User: An arginine sits among the leucines of a helical patch on my target, a DNA-binding protein from unclassified Candidatus Micrarchaeota. What does an antibody Fv need to bind there?

Target: MGDEEEAQAERQKKLHAYLARMNENAAEEEKKKQLLAKLVDEKAFDRLMNVRIGHDELYNGVISLLVRLANAGQIKGKLNEEQVVKLLSTLTEREVPKIQFKRK

Starting design: VH: EVQLVESGGGLVQPGGSLRLSCAASGYTSGPSTLNWVRQAPGKGLEWVGRINTFLSTIQYSGKFKGRFTISADTSKNTAYLQMNSLRAEDTAVYYCAREYLSPPPALEVWGQGTLVTVSS VL: DIQMTQSPSSLSASVGDRVTITCRSSQSIKDIFGINDLEWYQQKPGKAPKLLIYKASSLQSGVPSRFSGSGSGTDFTLTISSLQPEDFATYYCFQDFSPPSTFGQGTKVEIK

Structure prediction before any mutation:
């Protein structure tokens, strides 16, 4: 196999992996949005879409928490914006920093 | 740091009633659930139930539903376990344990336990 | 209800041994995000339980790194890579995936 043929095959493999990863990410995000629509009201949903833009880990963290609460039967109806904001603040709450010497 | 202290344990006759208290102190920030867990002498841990005061839900193990009632007074940071129609098999150390609704969502804080003995 | 079955019920091992404890749930406790709501607790005689592992494999702060958790779905394992004298205790798995939340029956670890 020539150098040009190997290079072309490698580029095609990378493109396939990228497209497959894009499709999985899009399907996962649509699933998250569908779950949120069942668990939170419209204002809370909009708040979470804004959080997703700049704070993807926090967004995924609150969704995971909501799923756990729903599985446990602890959500009756939909959470309102105030409740979601309170959950977000507990997820961003920092432990009191321990003073540590990292480099001396 | 949060501390939990159970109280109200003691000796009670079969058919009797007892109310346990779980008082929280220290930093009690954030939404949480308060769980009751018991352990009969020489036996394993058994989940009794929990109360989520943030979402206003109460759940019980089916084994105890109807005889045990969980409640809370948020102004006193105290949860309660009302036990009625007590039987000898209810003899156990009763723990309360707090689960925060933030990482890690697990029973991070436990009280020391209070002993309930149901005997003639 | 989800039953949690631990194996073995008890074991004896020497300091420095690798110890494994298994926990099996009667149905999957893995959510749609792949998170397993499985916890491991250590209890020493006369003491309240102590959290070791959450989400099946995450180590709680302050717990020695010789403890590790693994598994997914229905089959879970707690491993102590090098048993220490202070690890003499009973270990419980716990599912908080679906009510009623349930403990395994416990595994007592005795040091020879």
């Amino acid at each position: 196999m020539g150098d040009e043929e190997e290079a072309q095959a490698e580029r095609q493999k990378k493109l396939h992996a990228y497209l497959a990863r894009m499709n999985e990410n899009a399907a996962e995000e649509e699933k998250k949005k569908q779950l949120l629509a069942k668990l939170v009201d419209e204002k809370a949903f909009d708040r979470l879409m804004n959080v997703r833009i700049g704070h993807d880990e926090l967004y995924n963290g609150v969704i995971s928490l909501l799923v756990r609460l729903a599985n446990a039967g602890q959500i009756k109806g939909k959470l309102n914006e105030e409740q979601v904001v309170k959950l977000l603040s507990t997820l961003t709450e920092r432990e009191v920093p321990k003073i540590q010497f990292k480099r001396k | 740091e949060v501390q939990l202290v159970e109280s109200g344990g003691g000796l009670v006759q079969p058919g009797g009633s007892l109310r346990l208290s779980c008082a929280a102190s220290g930093y009690t920030s954030g939404p949480s659930t308060l769980n009751w867990v018991r352990q009969a002498p020489g036996k394993g841990l058994e989940w009794v139930g929990r109360i989520n005061t943030f979402l206003s839900t109460i759940q019980y193990s089916g084994k105890f539903k109807g005889r045990f009632t969980i409640s809370a007074d948020t102004s006193k940071n105290t949860a309660y376990l009302q036990m009625n129609s007590l039987r000898a098999e209810d003899t156990a150390v009763y723990y309360c344990a707090r689960e925060y609704l933030s990482p890690p969502p697990a029973l991070e804080v436990w009280g020391q336990g209070t002993l309930v003995t149901v005997s003639s | 209800d989800i039953q949690m079955t631990q194996s073995p019920s008890s074991l004896s091992a020497s300091v420095g041994d690798r110890v494994t404890i298994t926990c099996r749930s009667s149905q999957s406790i893995k959510d749609i995000f792949g998170i397993n709501d499985l916890e491991w607790y250590q209890q020493k005689p006369g003491k309240a339980p102590k959290l070791l592992i959450y989400k099946a494999s995450s180590l709680q702060s302050g717990v020695p790194s010789r403890f590790s958790g693994s598994g997914s779905g229905t089959d879970f394992t707690l491993t102590i890579s090098s048993l220490q004298p202070e690890d003499f205790a009973t270990y419980y798995c716990f599912q908080d995936f679906s009510p009623p939340s349930t403990f395994g029956q416990g595994t007592k670890v005795e040091i020879k």

Reply: That is Arg68, which starts out in salt bridges with heavy Glu99 and light Asp96. The structures and binding outcomes here are all computed predictions, not measurements. Antibody residues are marked heavy or light, and unmarked residues are the target's. Numbering runs sequentially along each chain, without an antibody scheme.

User: Heavy Thr57 rests against Gln74 and Lys76, and light Pro99 against Ala72, while heavy Gly30 and heavy Arg50 only graze the target. Does heavy G30Y + heavy R50Q + heavy T57D + light P99M improve or worsen binding?

Reply: It is predicted to worsen it, so the starting design stays. Heavy Asp57 pairs with Lys76 and heavy Tyr30 reaches Glu93, but heavy Gln59 loses its hydrogen bond to the Ala72 backbone. That loss may contribute, though no single mutation can be blamed.

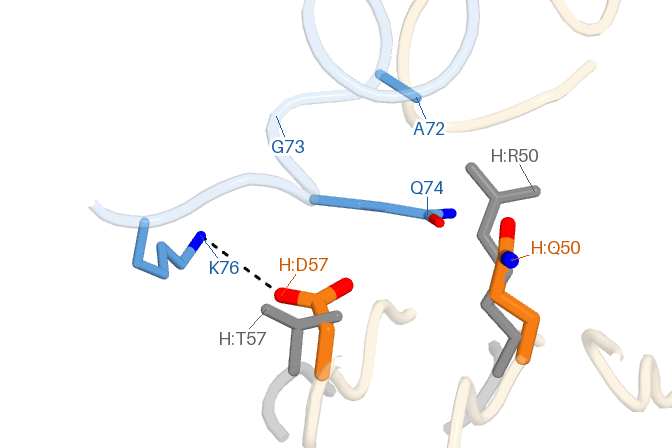
Heavy T57D and heavy R50Q, old side chains gray and new ones orange, near target Ala72, Gln74 and Lys76 in blue. In every panel, a dashed line is a polar contact in that particular model; the discussion ignores those that don't recur across predictions.

User: Heavy Pro31 touches Lys86 and Thr90. Heavy Pro105 and light Asp96 hold Arg68, which light Asp37 brushes. Would heavy P31N + heavy P105S + light D37Q + light D96E tighten or loosen the grip?

Reply: Neither, by prediction, and it is not kept. Heavy Asn31 hydrogen-bonds to Thr90 and the Lys86 backbone, and light Gln37 meets Arg68, perhaps offsetting the lost salt bridge and proline contacts.

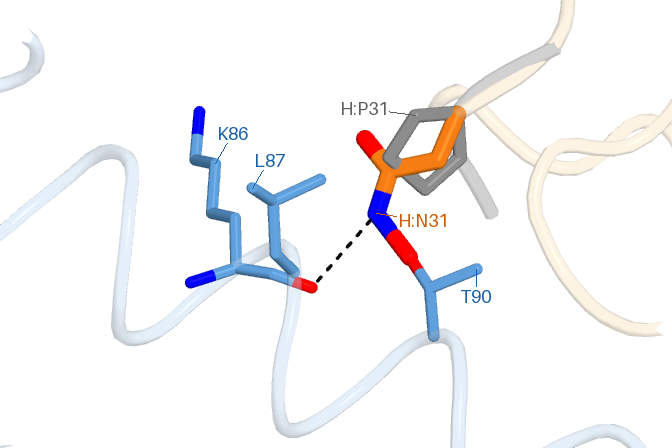
Heavy P31N beside target Lys86, Leu87 and Thr90.

User: Would swapping the starting design for heavy T57L, at the threonine against Gln74 and Lys76, improve our hit?

Reply: No, it is a large predicted setback. Leucine touches the same two residues, so the contacts don't explain it. Threonine's small size and hydroxyl may suit this polar loop.

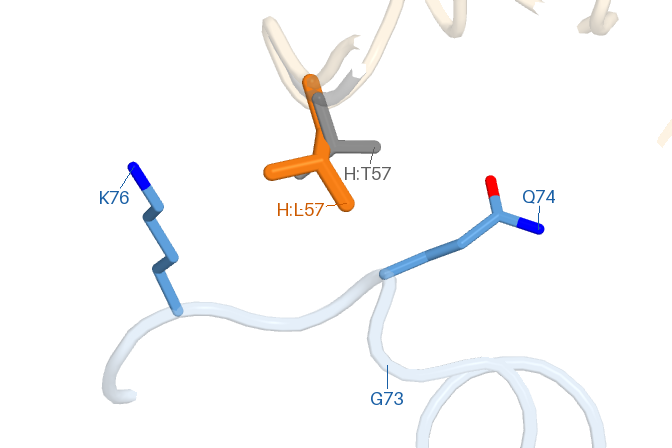
Heavy T57L beside target Gly73, Gln74 and Lys76.

User: Light Phe33, in CDR-L1, lies against Lys32, Ile63 and Val67. What's light F33L likely to do to binding?

Reply: It is expected to enhance it, making this the best design so far. Leucine keeps Ile63 and Val67 and trades Lys32 for Ser64, while light Asp31 also reaches Val67. A smaller hydrophobic side chain probably settles against this helix more easily than a ring.

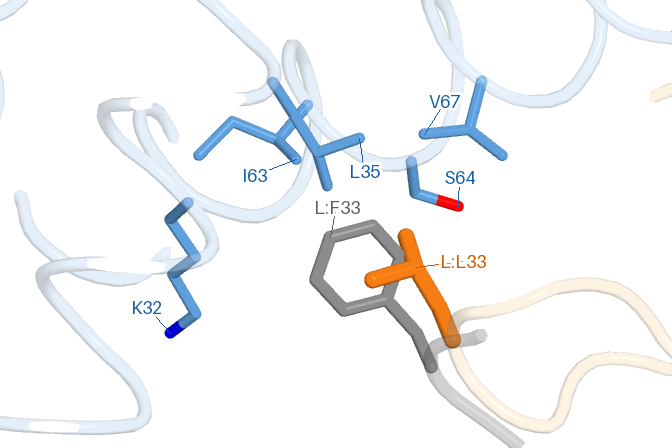
Light F33L among target Lys32, Ile63, Ser64 and Val67.

User: Heavy Asn52 hydrogen-bonds to Gln74, heavy Thr57 touches the same loop, light Pro99 meets Ala72, and heavy Gly30 skims Thr90. What follows from adding heavy G30N + heavy N52G + heavy T57N + light P99F?

Reply: Decline, predicted to be steep. Heavy Asn57 gains hydrogen bonds with Gln74, but heavy Gly52 gives one up, and light Phe99 leaves Ala72. Together they may disturb the fit where the helix turns into a loop.

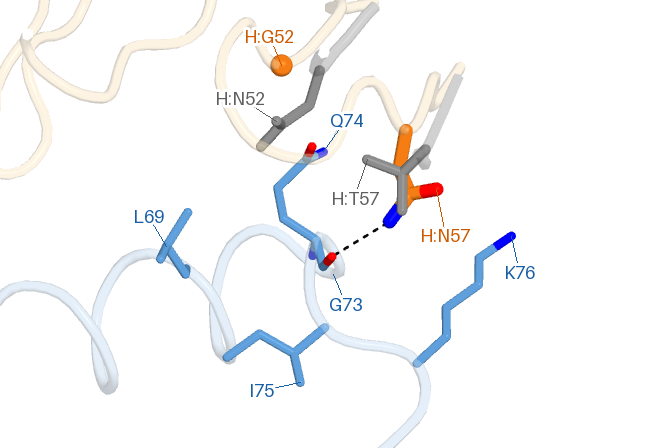
Heavy T57N and heavy N52G near target Leu69, Gln74 and Lys76.

User: Heavy Leu101 nestles among Leu65, Leu69 and Leu87, light Leu33 covers Ile63, Ser64 and Val67, and light Asp96 pairs with Arg68. Heavy Ser56 has no lasting partner. Does heavy S56A + heavy L101D + light L33F + light D96N improve or worsen binding?

Reply: It worsens predicted binding greatly. Heavy Asp101 leaves the three leucines, light Asn96 lets go of Arg68, and the less favored phenylalanine returns. Putting a charge in a hydrophobic patch is plausibly part of the cost.

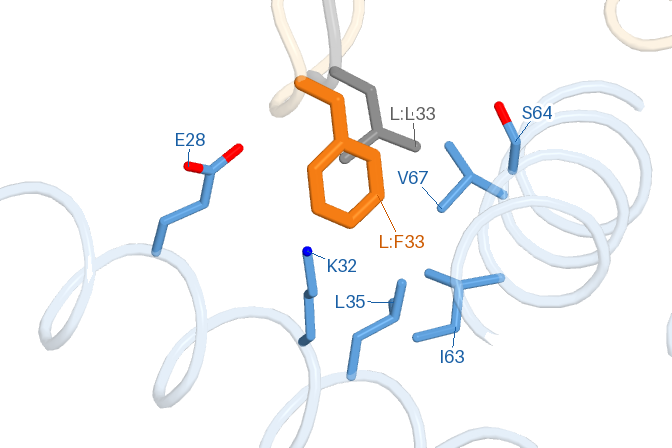
Light L33F among target Lys32, Leu35, Ile63 and Val67.

User: Heavy Pro105 and light Asp96 engage Arg68, while heavy Pro104 grazes Arg94 and light Phe97 grazes Asn71 and Ala72. Would heavy P104R + heavy P105L + light D96S + light F97Y tighten or loosen the grip?

Reply: Tighten it, as modelled, so these join light F33L in the best design so far. Heavy Leu105 spans Leu65, Arg68 and Leu69, and light Tyr97 leans on Asn71. Heavy Arg104 bonds to Arg68 through its backbone, though its charge lies near Arg94. Both original salt bridges to Arg68 disappear. Broader hydrophobic contact may outweigh that, but the credit belongs to the group.

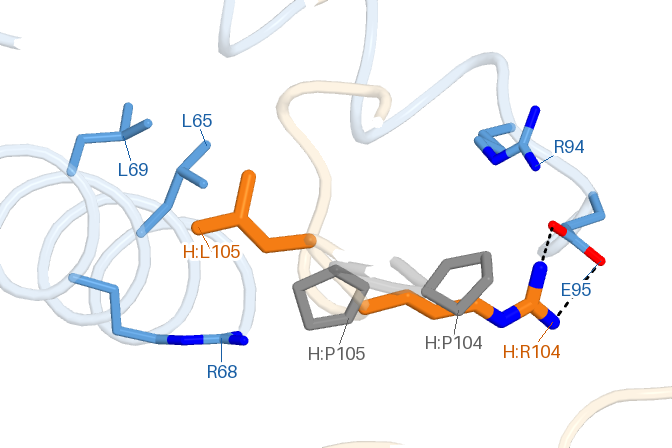
Heavy P105L and heavy P104R near target Leu65, Arg68, Leu69 and Arg94.

User: Heavy Asn52 bonds to Gln74, heavy Leu55 touches Gln74 and Leu79, and light Asp31 and light Leu33 share Val67. Would switching to heavy N52Y + heavy L55V + light D31L + light L33Y improve our hit?

Reply: No, the prediction is a major setback. Both tyrosines find hydrogen bonds, but the antibody shifts, and heavy Pro31 comes away from Lys86 and Thr90. The rings may be too bulky for the earlier arrangement.

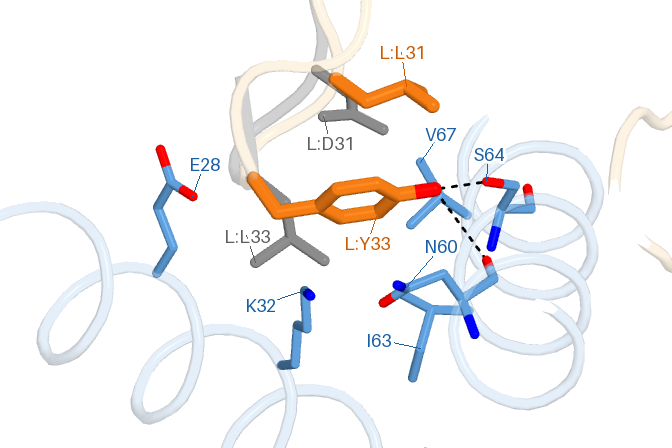
Light L33Y and light D31L near target Asn60, Ile63, Ser64 and Val67, with the old binder laid onto the new pose.

User: Heavy Leu101 and heavy Leu105 cover the leucine patch, light Ile32 meets Lys31 and Leu35, and heavy Gly30 skims Thr90. What's heavy G30S + heavy L101E + heavy L105S + light I32L likely to do?

Reply: It is expected to diminish binding sharply. Arg68 gains hydrogen bonds and a salt bridge, but neither CDR-H3 replacement reaches Leu69, and light Leu32 makes only faint contact. The polar gains apparently cannot replace the hydrophobic cover.

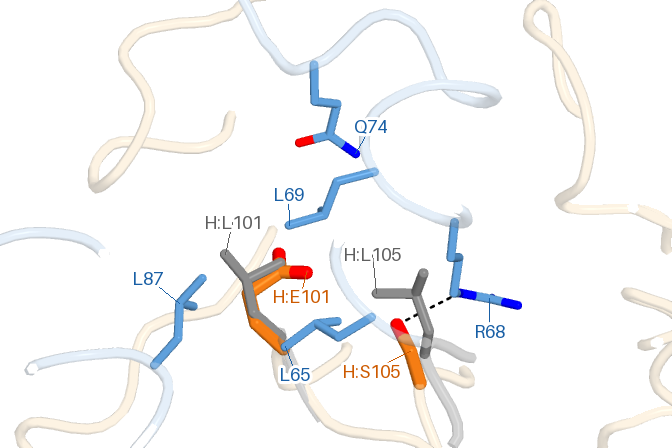
Heavy L101E and heavy L105S near target Leu65, Arg68, Leu69 and Leu87.

User: Light Ile32 lies against Lys31 and Leu35. Describe the binding consequence of light I32V.

Reply: None, as computed, so isoleucine stays. Valine preserves the backbone hydrogen bond to Lys31 and the contact with Leu35, which may be enough here.

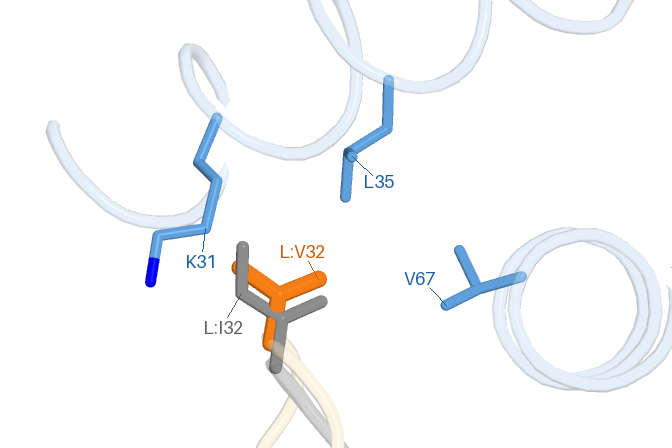
Light I32V beside target Lys31, Leu35 and Val67.

User: Heavy Ser56 makes no persistent contact. Does heavy S56D improve or worsen binding?

Reply: Neither; the prediction looks neutral, and serine remains. A hydrogen bond to Lys76 appears, but it uses the antibody's backbone, so the added charge seems to offer little.

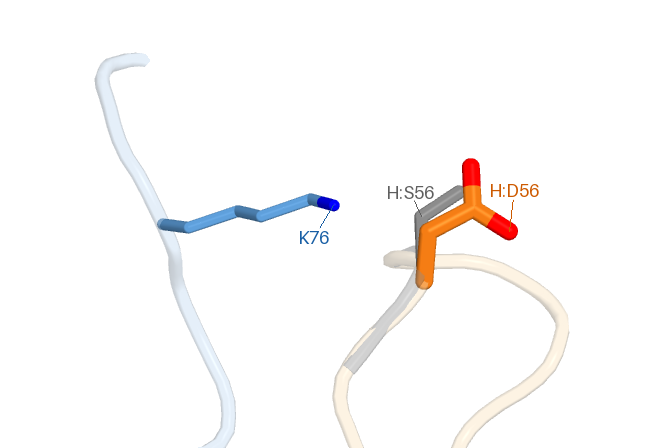
Heavy S56D beside target Lys76.

User: Heavy Arg104 bonds to Arg68, heavy Leu105 spans Leu65, Arg68 and Leu69, light Asp31 touches Val67, and light Pro99 touches Ala72. Would heavy R104Q + heavy L105E + light D31S + light P99K tighten or loosen the grip?

Reply: Loosen it greatly, by prediction. Heavy Glu105 forms a salt bridge with Arg68 but loses Leu69, and the other three replacements hardly reach the target. Hydrogen bonds to Gln74 and Ala72 also vanish. Surrounding Arg68 with acids seems poor compensation.

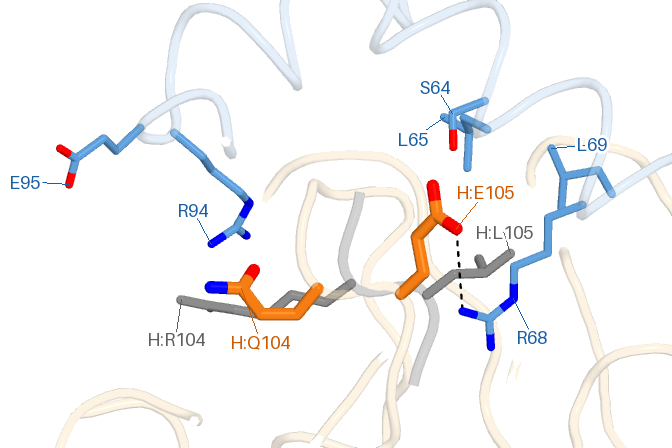
Heavy L105E and heavy R104Q near target Leu65, Arg68, Leu69 and Arg94.

User: Light Lys30 has no regular partner on the target. Would the light K30S mutant improve our hit?

Reply: No, it is a lateral change in predicted binding and is not adopted. Serine finds no partner either, which probably explains it.

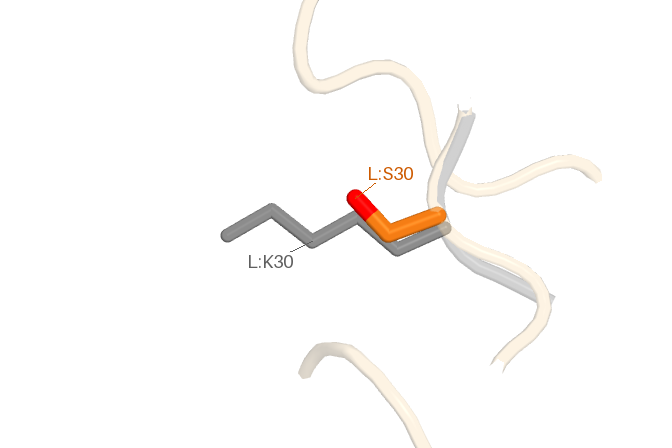
Light K30S, with no target residue close enough to draw.

User: Heavy Tyr100 just brushes Arg94. What's heavy Y100V likely to do?

Reply: Likely nothing to modelled binding, so tyrosine stays. Valine rests against Arg94 and heavy Pro103 reaches Gly61, but these contacts appear to add little.

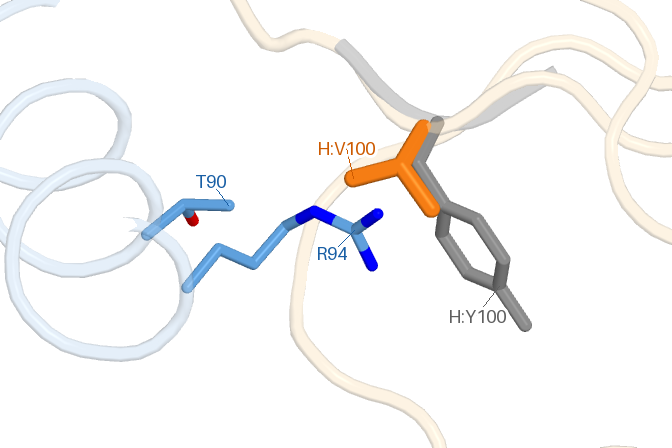
Heavy Y100V beside target Thr90 and Arg94.

User: Heavy Pro31 and heavy Phe54 share Lys86 and Leu87, heavy Pro103 meets Arg68 and Leu91, and heavy Ser29 grazes Arg94. What is the word for heavy S29L + heavy P31E + heavy F54Y + heavy P103D?

Reply: Decline, in predicted binding. Heavy Tyr54 adds hydrogen bonds to the backbone of Glu82 and Gln83, but heavy Glu31 scarcely meets the helix and heavy Asp103 loses Leu91. Trading compact, nonpolar prolines for acids may be the cost.

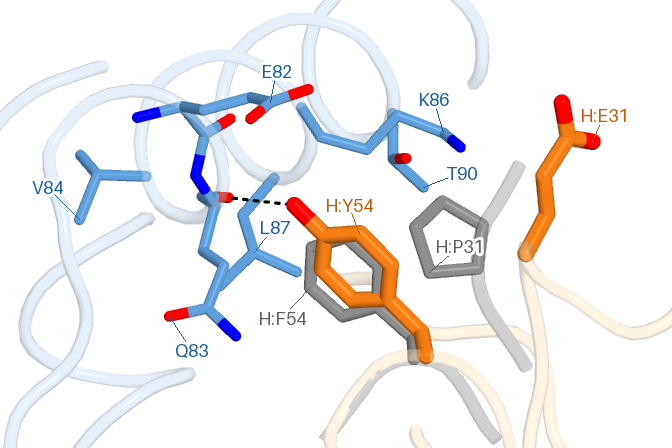
Heavy F54Y and heavy P31E near target Gln83, Lys86, Leu87 and Thr90.

User: Which design comes out best overall?

Reply: The one carrying heavy P104R + heavy P105L + light F33L + light D96S + light F97Y. It is predicted to bind far better than the start, with a confidently modelled interface.

Its sequence: VH: EVQLVESGGGLVQPGGSLRLSCAASGYTSGPSTLNWVRQAPGKGLEWVGRINTFLSTIQYSGKFKGRFTISADTSKNTAYLQMNSLRAEDTAVYYCAREYLSPRLALEVWGQGTLVTVSS VL: DIQMTQSPSSLSASVGDRVTITCRSSQSIKDILGINDLEWYQQKPGKAPKLLIYKASSLQSGVPSRFSGSGSGTDFTLTISSLQPEDFATYYCFQSYSPPSTFGQGTKVEIK

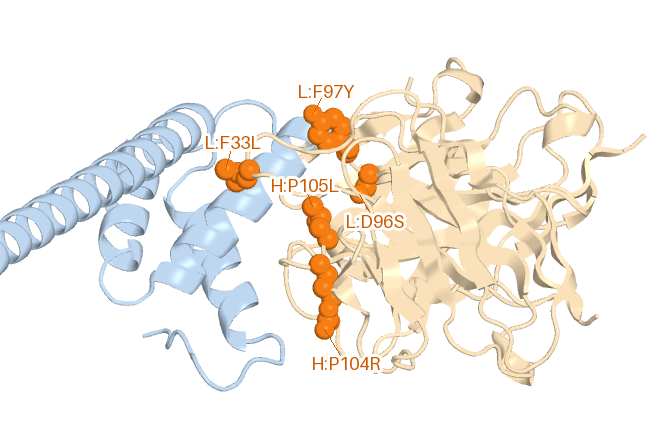
The whole final complex, target pale blue and binder pale orange, with side chains that differ from the start as orange spheres.

User: So what does this target want from a binder?

Reply: The predictions favor hydrophobic cover around Arg68, with heavy Leu101 and heavy Leu105 over Leu65, Leu69 and Leu87. Arg68 itself is held by light Asp37 and the backbones of heavy Pro103 and heavy Arg104. On one flank, aliphatic side chains suit CDR-L1: leucine at light 33, and isoleucine or valine at light 32. On the other, heavy Pro31 and heavy Phe54 lay nonpolar rings against Lys86 and Leu87. The Gln74 loop takes small polar partners, heavy Thr33, heavy Asn52 and heavy Thr57, while light Tyr97 and light Pro99 cover Asn71 and Ala72.

Single mutations argue against leucine at heavy 57 and phenylalanine at light 33. Combined mutants argue, less certainly, against acids at heavy 101 or 105 and against replacing heavy Asn52 or light Pro99. Overall, the predictions favor keeping the close hydrophobic fit over adding salt bridges or hydrogen bonds at its expense.